Researcher: The target is cob(I)yrinic acid a,c-diamide adenosyltransferase from Eubacteriales. Its site combines a helical surface with neighbouring loops, and the binder is a nanobody, numbered sequentially rather than by an antibody scheme.

Target sequence: MKHLYFGDGKGKTTAAIGIAVRAAGSNLKVLFVQFLKTEFSGERHVLSHTENVTLTFCPADLKFTFQMNEKEKAQAAKIFKGIFDRSVTLALTEKYDMVVFDEIIDAINAEMLTESEVVEFITNAPSSMEIVMTGHNPSQKMIDLCDYVTEFKKIKHPYDRGITGRIGVEF

Starting nanobody: EVQLVESGGGLVQPGRSLTLSCAASGFIISDNVMGWYRQAPGKQRELVAAILDEYTLYADSVKGRFTISRDNAKNSIYLQMNSLRPEDTALYYCAATVFSKGFKPYWGQGTQVTVSS

Modelled complex:
């Protein structure tokens, strides 16, 4: 099954962590791939010690892509593509039951990955593999390809009052 | 098994240069994403530079001043830091995403760089 957690509301990564932990606790192999997160968060301490979870790490930070010229963006995209391709290879060769691509929608929208290569993987993946994707603004095509699609809608947020990230809560 | 050992940190004056080294063992660096991160007191750890194959990526704050490189024969990466500023003061970490080892990140213990007059 293909799962998409999207929208402007808080909770997308938290939901992806929750489904990963449930699967791992049921003795399923989980590959947890985070895009655009080079910062430490509290869940990574737990996930890195969780049986049946392989936690990966992406060195590139999306926030810096806004400041890149075209050559730098092309180099960054090659690194993201290298990470994605190797993640796909690992998931297939080591027969992972679940693959989580946290913030992959945002990586597509930042042009660090092409939508067509992600669509090719999710369409051709083994039917026994659960695929979970998160991000803000997926295309309608991506929405149509997924079986479970959940929108995280912001109704109210402290950031609108100037309150920013807090350790152990937002990150 | 996997080890990353940083060296070359120290106290330097603003405007001077340092070269950091990271020797890797237990895996081949040329097949993997390698990088430098830093953590200043009271701040989150942040990416400084990354390398995969011939492709490099730099944080905006160090672009044009810092250069990541590697020597596959020595299984090592380097960070050449030029025109150092007080805001570059941090603990610098070598990092690797080792694809053949379950894709998890590995970290060195870090080397301190202090830029002060």
């Amino acid at each position: 099954m293909k799962h998409l957690y999207f929208g402007d509301g808080k909770g997308k990564t938290t939901a992806a962590i929750g489904i990963a932990v449930r699967a791992a606790g049921s003795n399923l192999k989980v590959l947890f791939v985070q895009f655009l997160k080079t910062e430490f968060s509290g869940e990574r301490h737990v996930l890195s010690h969780t049986e049946n979870v392989t936690l990966t790490f992406c060195p590139a930070d999306l926030k810096f892509t806004f400041q890149m010229n075209e050559k730098e963006k092309a180099q960054a995209a090659k690194i993201f593509k290298g990470i994605f391709d190797r993640s796909v290879t690992l998931a297939l060769t080591e027969k992972y039951d679940m693959v989580v691509f946290d913030e992959i929608i945002d990586a597509i929208n930042a042009e660090m990955l092409t939508e067509s290569e992600v669509v090719e993987f999710i369409t051709n993946a083994p039917s026994s593999m659960e695929i979970v994707m998160t991000g803000h603004n997926p295309s309608q095509k991506m929405i149509d390809l997924c079986d479970y699609v959940t929108e995280f809608k912001k109704i109210k947020h402290p950031y609108d009052r100037g309150i920013t990230g807090r350790i152990g809560v937002e990150f | 098994e996997v080890q990353l050992v940083e060296s070359g940190g120290g106290l330097v004056q603003p405007g001077r240069s340092l070269t950091l080294s990271c020797a890797a063992s237990g895996f081949i660096i040329s097949d993997n994403v390698m990088g430098w991160y830093r953590q200043a007191p009271g701040k989150q750890r942040e990416l400084v530079a990354a390398i995969l194959d011939e492709y490099t990526l730099y944080a905006d704050s160090v672009k044009g001043r810092f250069t990541i490189s590697r020597d596959n024969a020595k299984n090592s990466i380097y960070l050449q830091m030029n025109s150092l500023r007080p805001e570059d003061t941090a603990l610098y970490y070598c990092a690797a995403t080792v694809f053949s080892k379950g894709f998890k990140p590995y970290w060195g213990q870090g080397t301190q760089v202090t830029v002060s007059s």

Modeller: All structures and effects here are computed, by comparing predicted interfaces, and none is measured. Initially, binder V33, L52 and Y55 lie along the target's helical stretch from Q75 to I83, while F99 and F103 in CDR3 meet target R86.

Researcher: Is complex formation favoured or disfavoured by E54R in the binder's CDR2?

Modeller: Disfavoured, in the prediction. The glutamate only grazes target Q75, yet with arginine there is no reliable binding pose. The charge reversal may be unwelcome near target K78. The starting design remains the incumbent, our best so far.

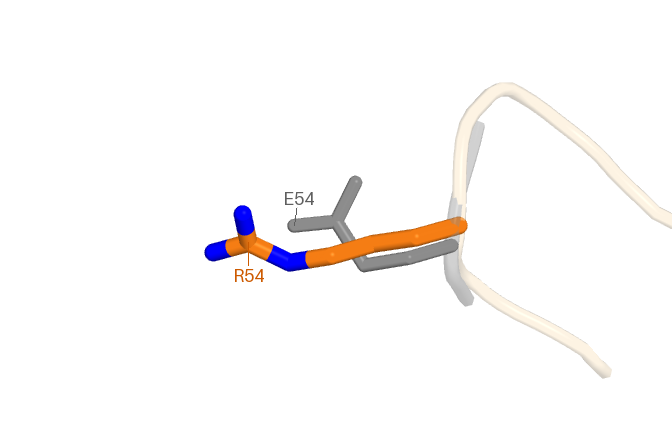
E54R, with the old side chain gray and the new one orange; target residues, blue in close-ups, are too distant to be drawn here. Each close-up shows one of several predicted models, with close polar atoms joined by dashes; the description keeps to bonds found in a majority of the models.

Researcher: What happens to binding if we go with D53W next door?

Modeller: Predicted binding gets weaker, so aspartate stays. It lightly touches target R86, whereas the tryptophan variant cannot be placed with confidence. A small acid plausibly suits that arginine better than a bulky ring does.

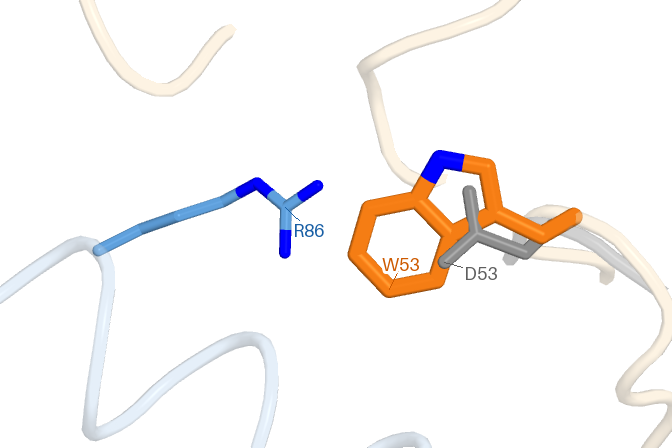
D53W laid onto the earlier design's pose, with target R86.

Researcher: Is Y55W, also in CDR2, a neutral change?

Modeller: No, it's predicted to be detrimental, and the incumbent stands. Tyrosine rests against target Q75, K78 and I79. Tryptophan leaves the pose uncertain, perhaps because its larger ring fits poorly against the helix.

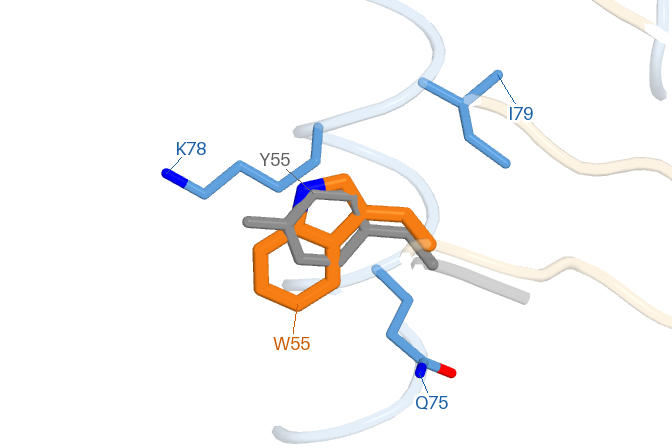
Y55W with target Q75, K78 and I79.

Researcher: Does P105N in CDR3 favour or disfavour the complex?

Modeller: It favours the modelled complex and joins the incumbent. Proline only brushes target R44 and L55, while asparagine settles against target F57. Removing proline's ring may free the backbone, and the amide offers hydrogen-bonding groups.

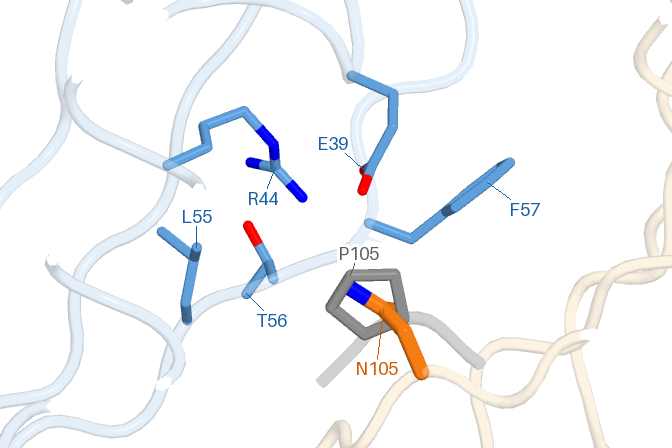
P105N with target E39, R44, L55, T56 and F57.

Researcher: What does V33Y in CDR1 do to binding?

Modeller: Predicted binding improves, so we carry it forward. Valine reaches only target I83; tyrosine also reaches F57, P59 and I79. The ring appears to span this hydrophobic patch between loop and helix, outweighing binder L47's lost contact with target P59.

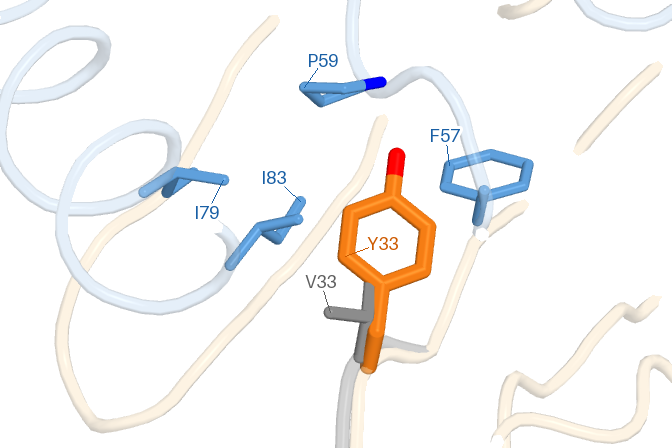
V33Y with target F57, P59, I79 and I83.

Researcher: Is Y55G neutral as far as binding goes?

Modeller: No, it's computed to be beneficial, and this becomes the incumbent. Glycine gives up most of tyrosine's contact with target Q75, K78 and I79, and binder Y37 and T97 lose their packing against target F57. However, binder D31 gains a backbone hydrogen bond to target R86, binder L57 meets target A60, and binder N105 meets target T56. I infer that a more flexible CDR2 lets the nanobody settle differently.

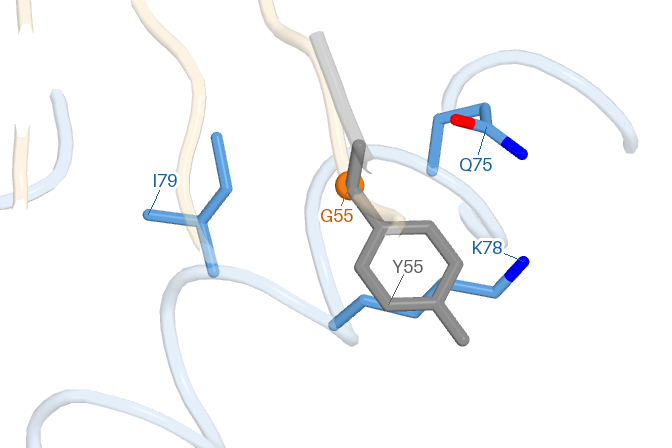
Y55G with target Q75, K78 and I79.

Researcher: Is complex formation favoured or disfavoured by E54T?

Modeller: Strongly disfavoured, the prediction says, so we keep glutamate. It skims target Q75 and K78, while threonine hydrogen-bonds to K78 and binder T97 regains target F57. But binder N105 loses its hydrogen bond to the target's L55 backbone and its contact with target T56. The local gain seems to come at a cost in CDR3, and losing the negative charge may also matter.

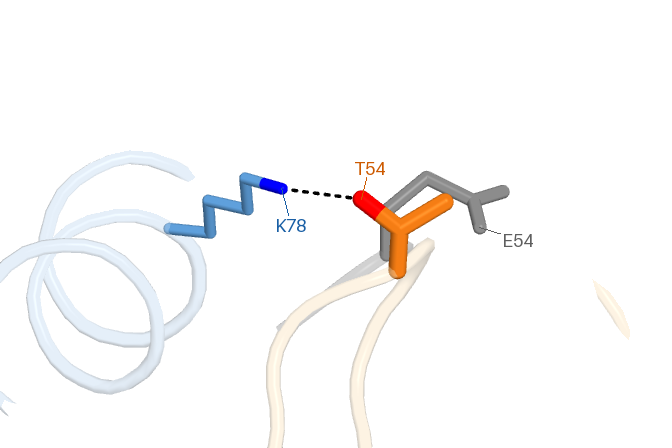
E54T with target K78.

Researcher: What happens if this round's replacement is T56S in the binder's CDR2?

Modeller: Nothing really; predicted binding is roughly unchanged, and the incumbent keeps threonine. It hydrogen-bonds to target Q75 through both backbone and side chain. Serine makes backbone-to-backbone bonds with target Q75 and A76, and binder L57 gains contact with that alanine, apparently an even trade.

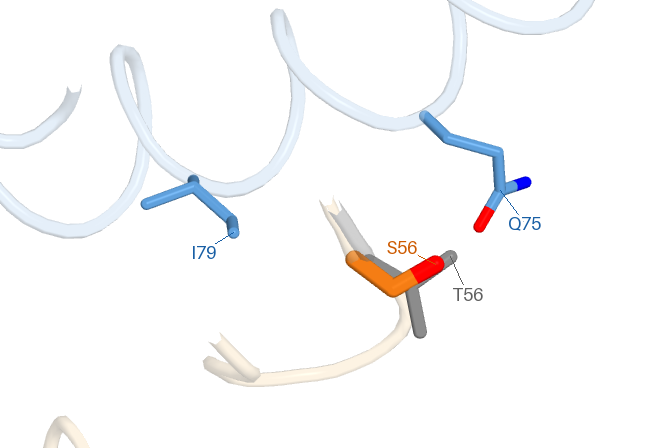
T56S with target Q75 and I79.

Researcher: Is Y33F a neutral replacement?

Modeller: Yes, about neutral as modelled, so tyrosine stays. Both rings lie against target F57, I79 and I83, suggesting that the hydroxyl adds little.

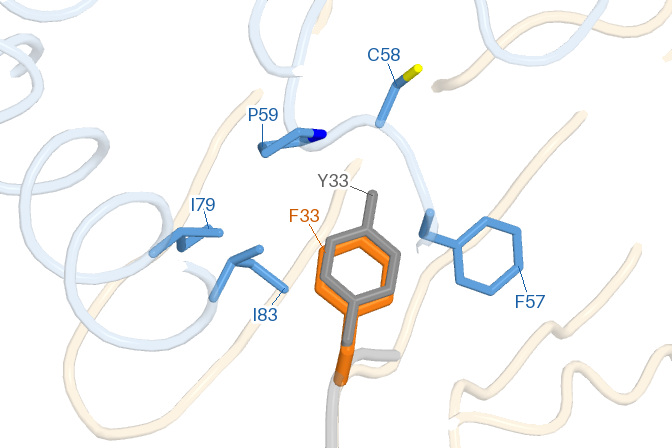
Y33F with target F57, C58, P59, I79 and I83.

Researcher: Does Y33I favour or disfavour the complex?

Modeller: It disfavours the predicted complex and is set aside. Isoleucine keeps target F57 and I83 but misses I79, as valine does, so a ring's reach probably matters. Elsewhere, binder L52, A95 and N105 lose contacts with target I83, F57 and L55 respectively. New contacts from binder T97 to target F57 and binder N105 to target E39 do not appear to compensate.

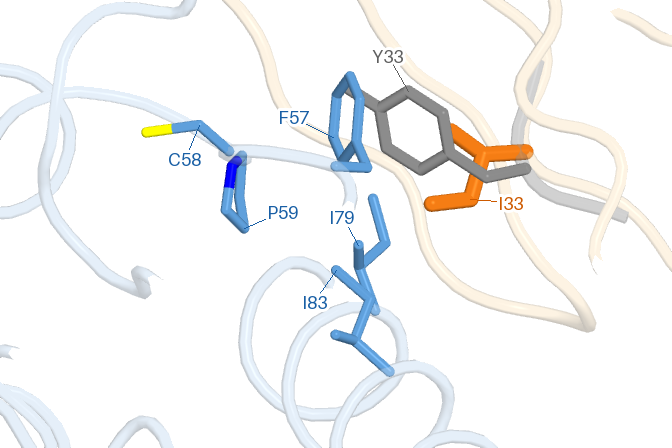
Y33I with target F57, C58, P59, I79 and I83.

Researcher: How does binding respond to L52D in CDR2?

Modeller: It is expected to get much weaker, so leucine remains. Leucine covers target I79, G82 and I83, whereas aspartate yields no dependable pose. Burying a charge against that nonpolar helix face would probably be costly.

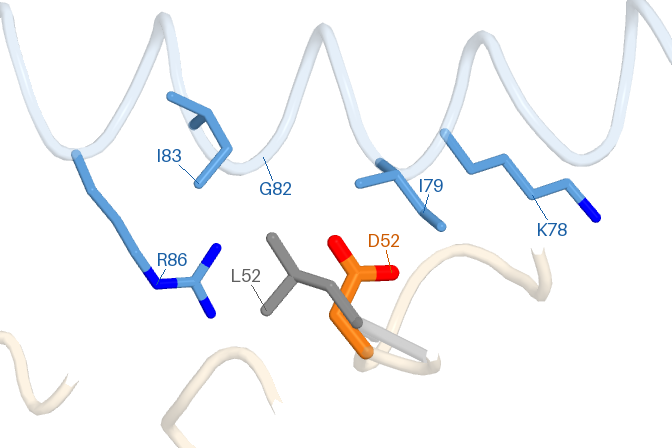
L52D laid onto the earlier design's pose, with target K78, I79, G82, I83 and R86.

Researcher: Is G55S neutral for binding?

Modeller: No, it's predicted to be highly detrimental, and we retain glycine. Serine presses on target I79, which glycine scarcely touches, and binder Q44 picks up target F171. Yet hydrogen bonds from binder D31 to target R86 and binder T56 to target Q75 disappear, as does binder L52's contact with target I83. Even a small side chain seems to shift the loop's seating.

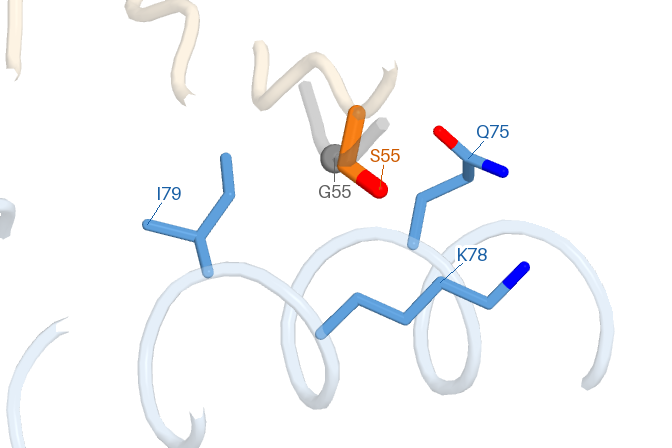
G55S with target Q75, K78 and I79.

Researcher: Is complex formation favoured or disfavoured by L57K in CDR2?

Modeller: Heavily disfavoured in the prediction, leaving the incumbent unchanged. Leucine contacts target A60 and F64; lysine keeps A60 but exchanges F64 for M68. Binder L47 and A59 also lose target F64, and binder L52 loses target I83. The charge may break up a hydrophobic cluster around that phenylalanine.

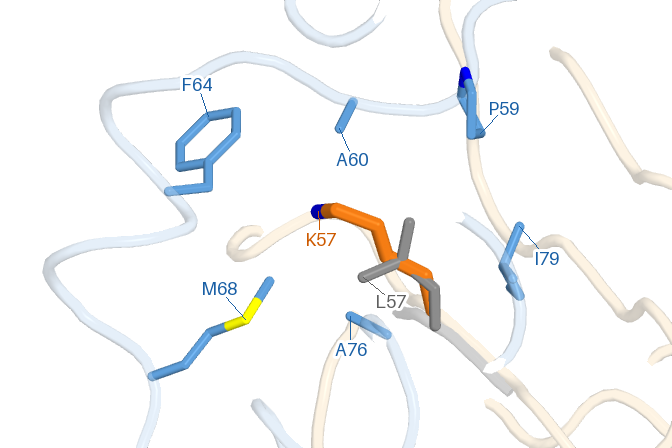
L57K with target P59, A60, F64, M68, A76 and I79.

Researcher: What happens to binding with G55I?

Modeller: Predicted binding gets far weaker, so it is not adopted. Glycine sits lightly beside target Q75, K78 and I79, but with isoleucine no convincing pose emerges. Branching close to the backbone may restrict the loop's shape.

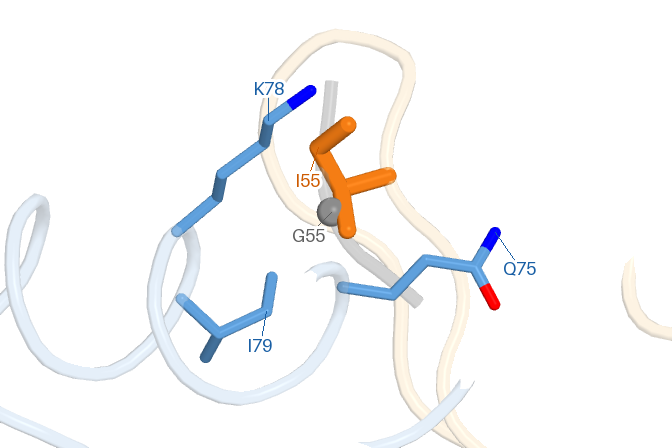
G55I with target Q75, K78 and I79.

Researcher: Is G55P a neutral change?

Modeller: No, it's computed to be very detrimental, and glycine stays. Its glancing contacts give way to an uncertain pose, so contacts cannot explain the result. Proline's locked backbone may forbid a turn that glycine allows.

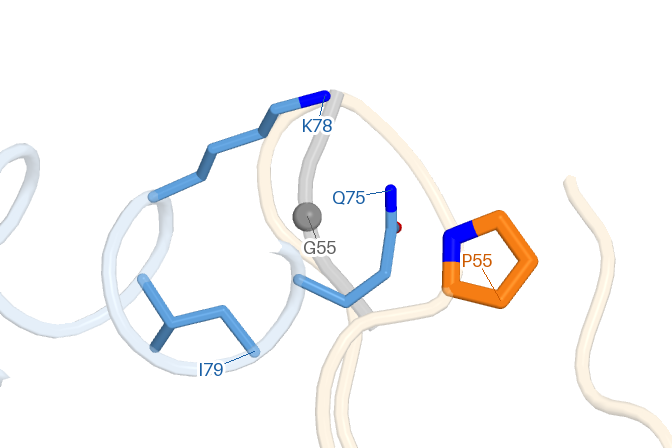
G55P laid onto the earlier design's pose, with target Q75, K78 and I79.

Researcher: Which design comes out best overall?

Modeller: The one carrying P105N, V33Y and Y55G. It has a confidently modelled interface and is predicted to bind far better than the start.

Its sequence: EVQLVESGGGLVQPGRSLTLSCAASGFIISDNYMGWYRQAPGKQRELVAAILDEGTLYADSVKGRFTISRDNAKNSIYLQMNSLRPEDTALYYCAATVFSKGFKNYWGQGTQVTVSS

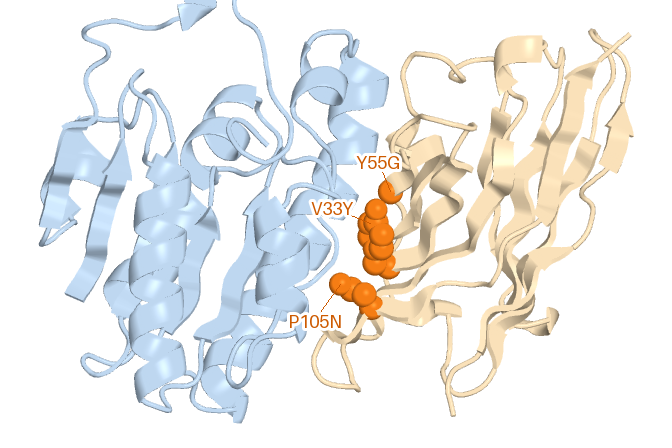
The whole final complex, with the target pale blue, the binder pale orange and side chains that differ from the start as orange spheres.

Researcher: So what does this target want from a binder?

Modeller: The predictions favour hydrophobic coverage: an aromatic ring at binder position 33 spanning target F57, I79 and I83, leucine at 52 against the helix, and leucine at 57 beside target F64. In CDR3, they prefer asparagine to proline at 105, where it bonds to the target's L55 backbone. Binder F99 and F103 pack around target R86, framework Y37, R45 and W107 meet target F40, and binder K63 pairs with target E72, though no round tests those positions.

In CDR2, they favour glycine at 55 and acids at 53 and 54, with D53 forming a salt bridge to target R86. Phenylalanine at binder position 33 and serine at 56 look tolerable. The predictions argue against putting charge on the hydrophobic patches, bulk at 53 or a side chain at 55, and against accepting a new local contact without checking what the rest of the interface loses.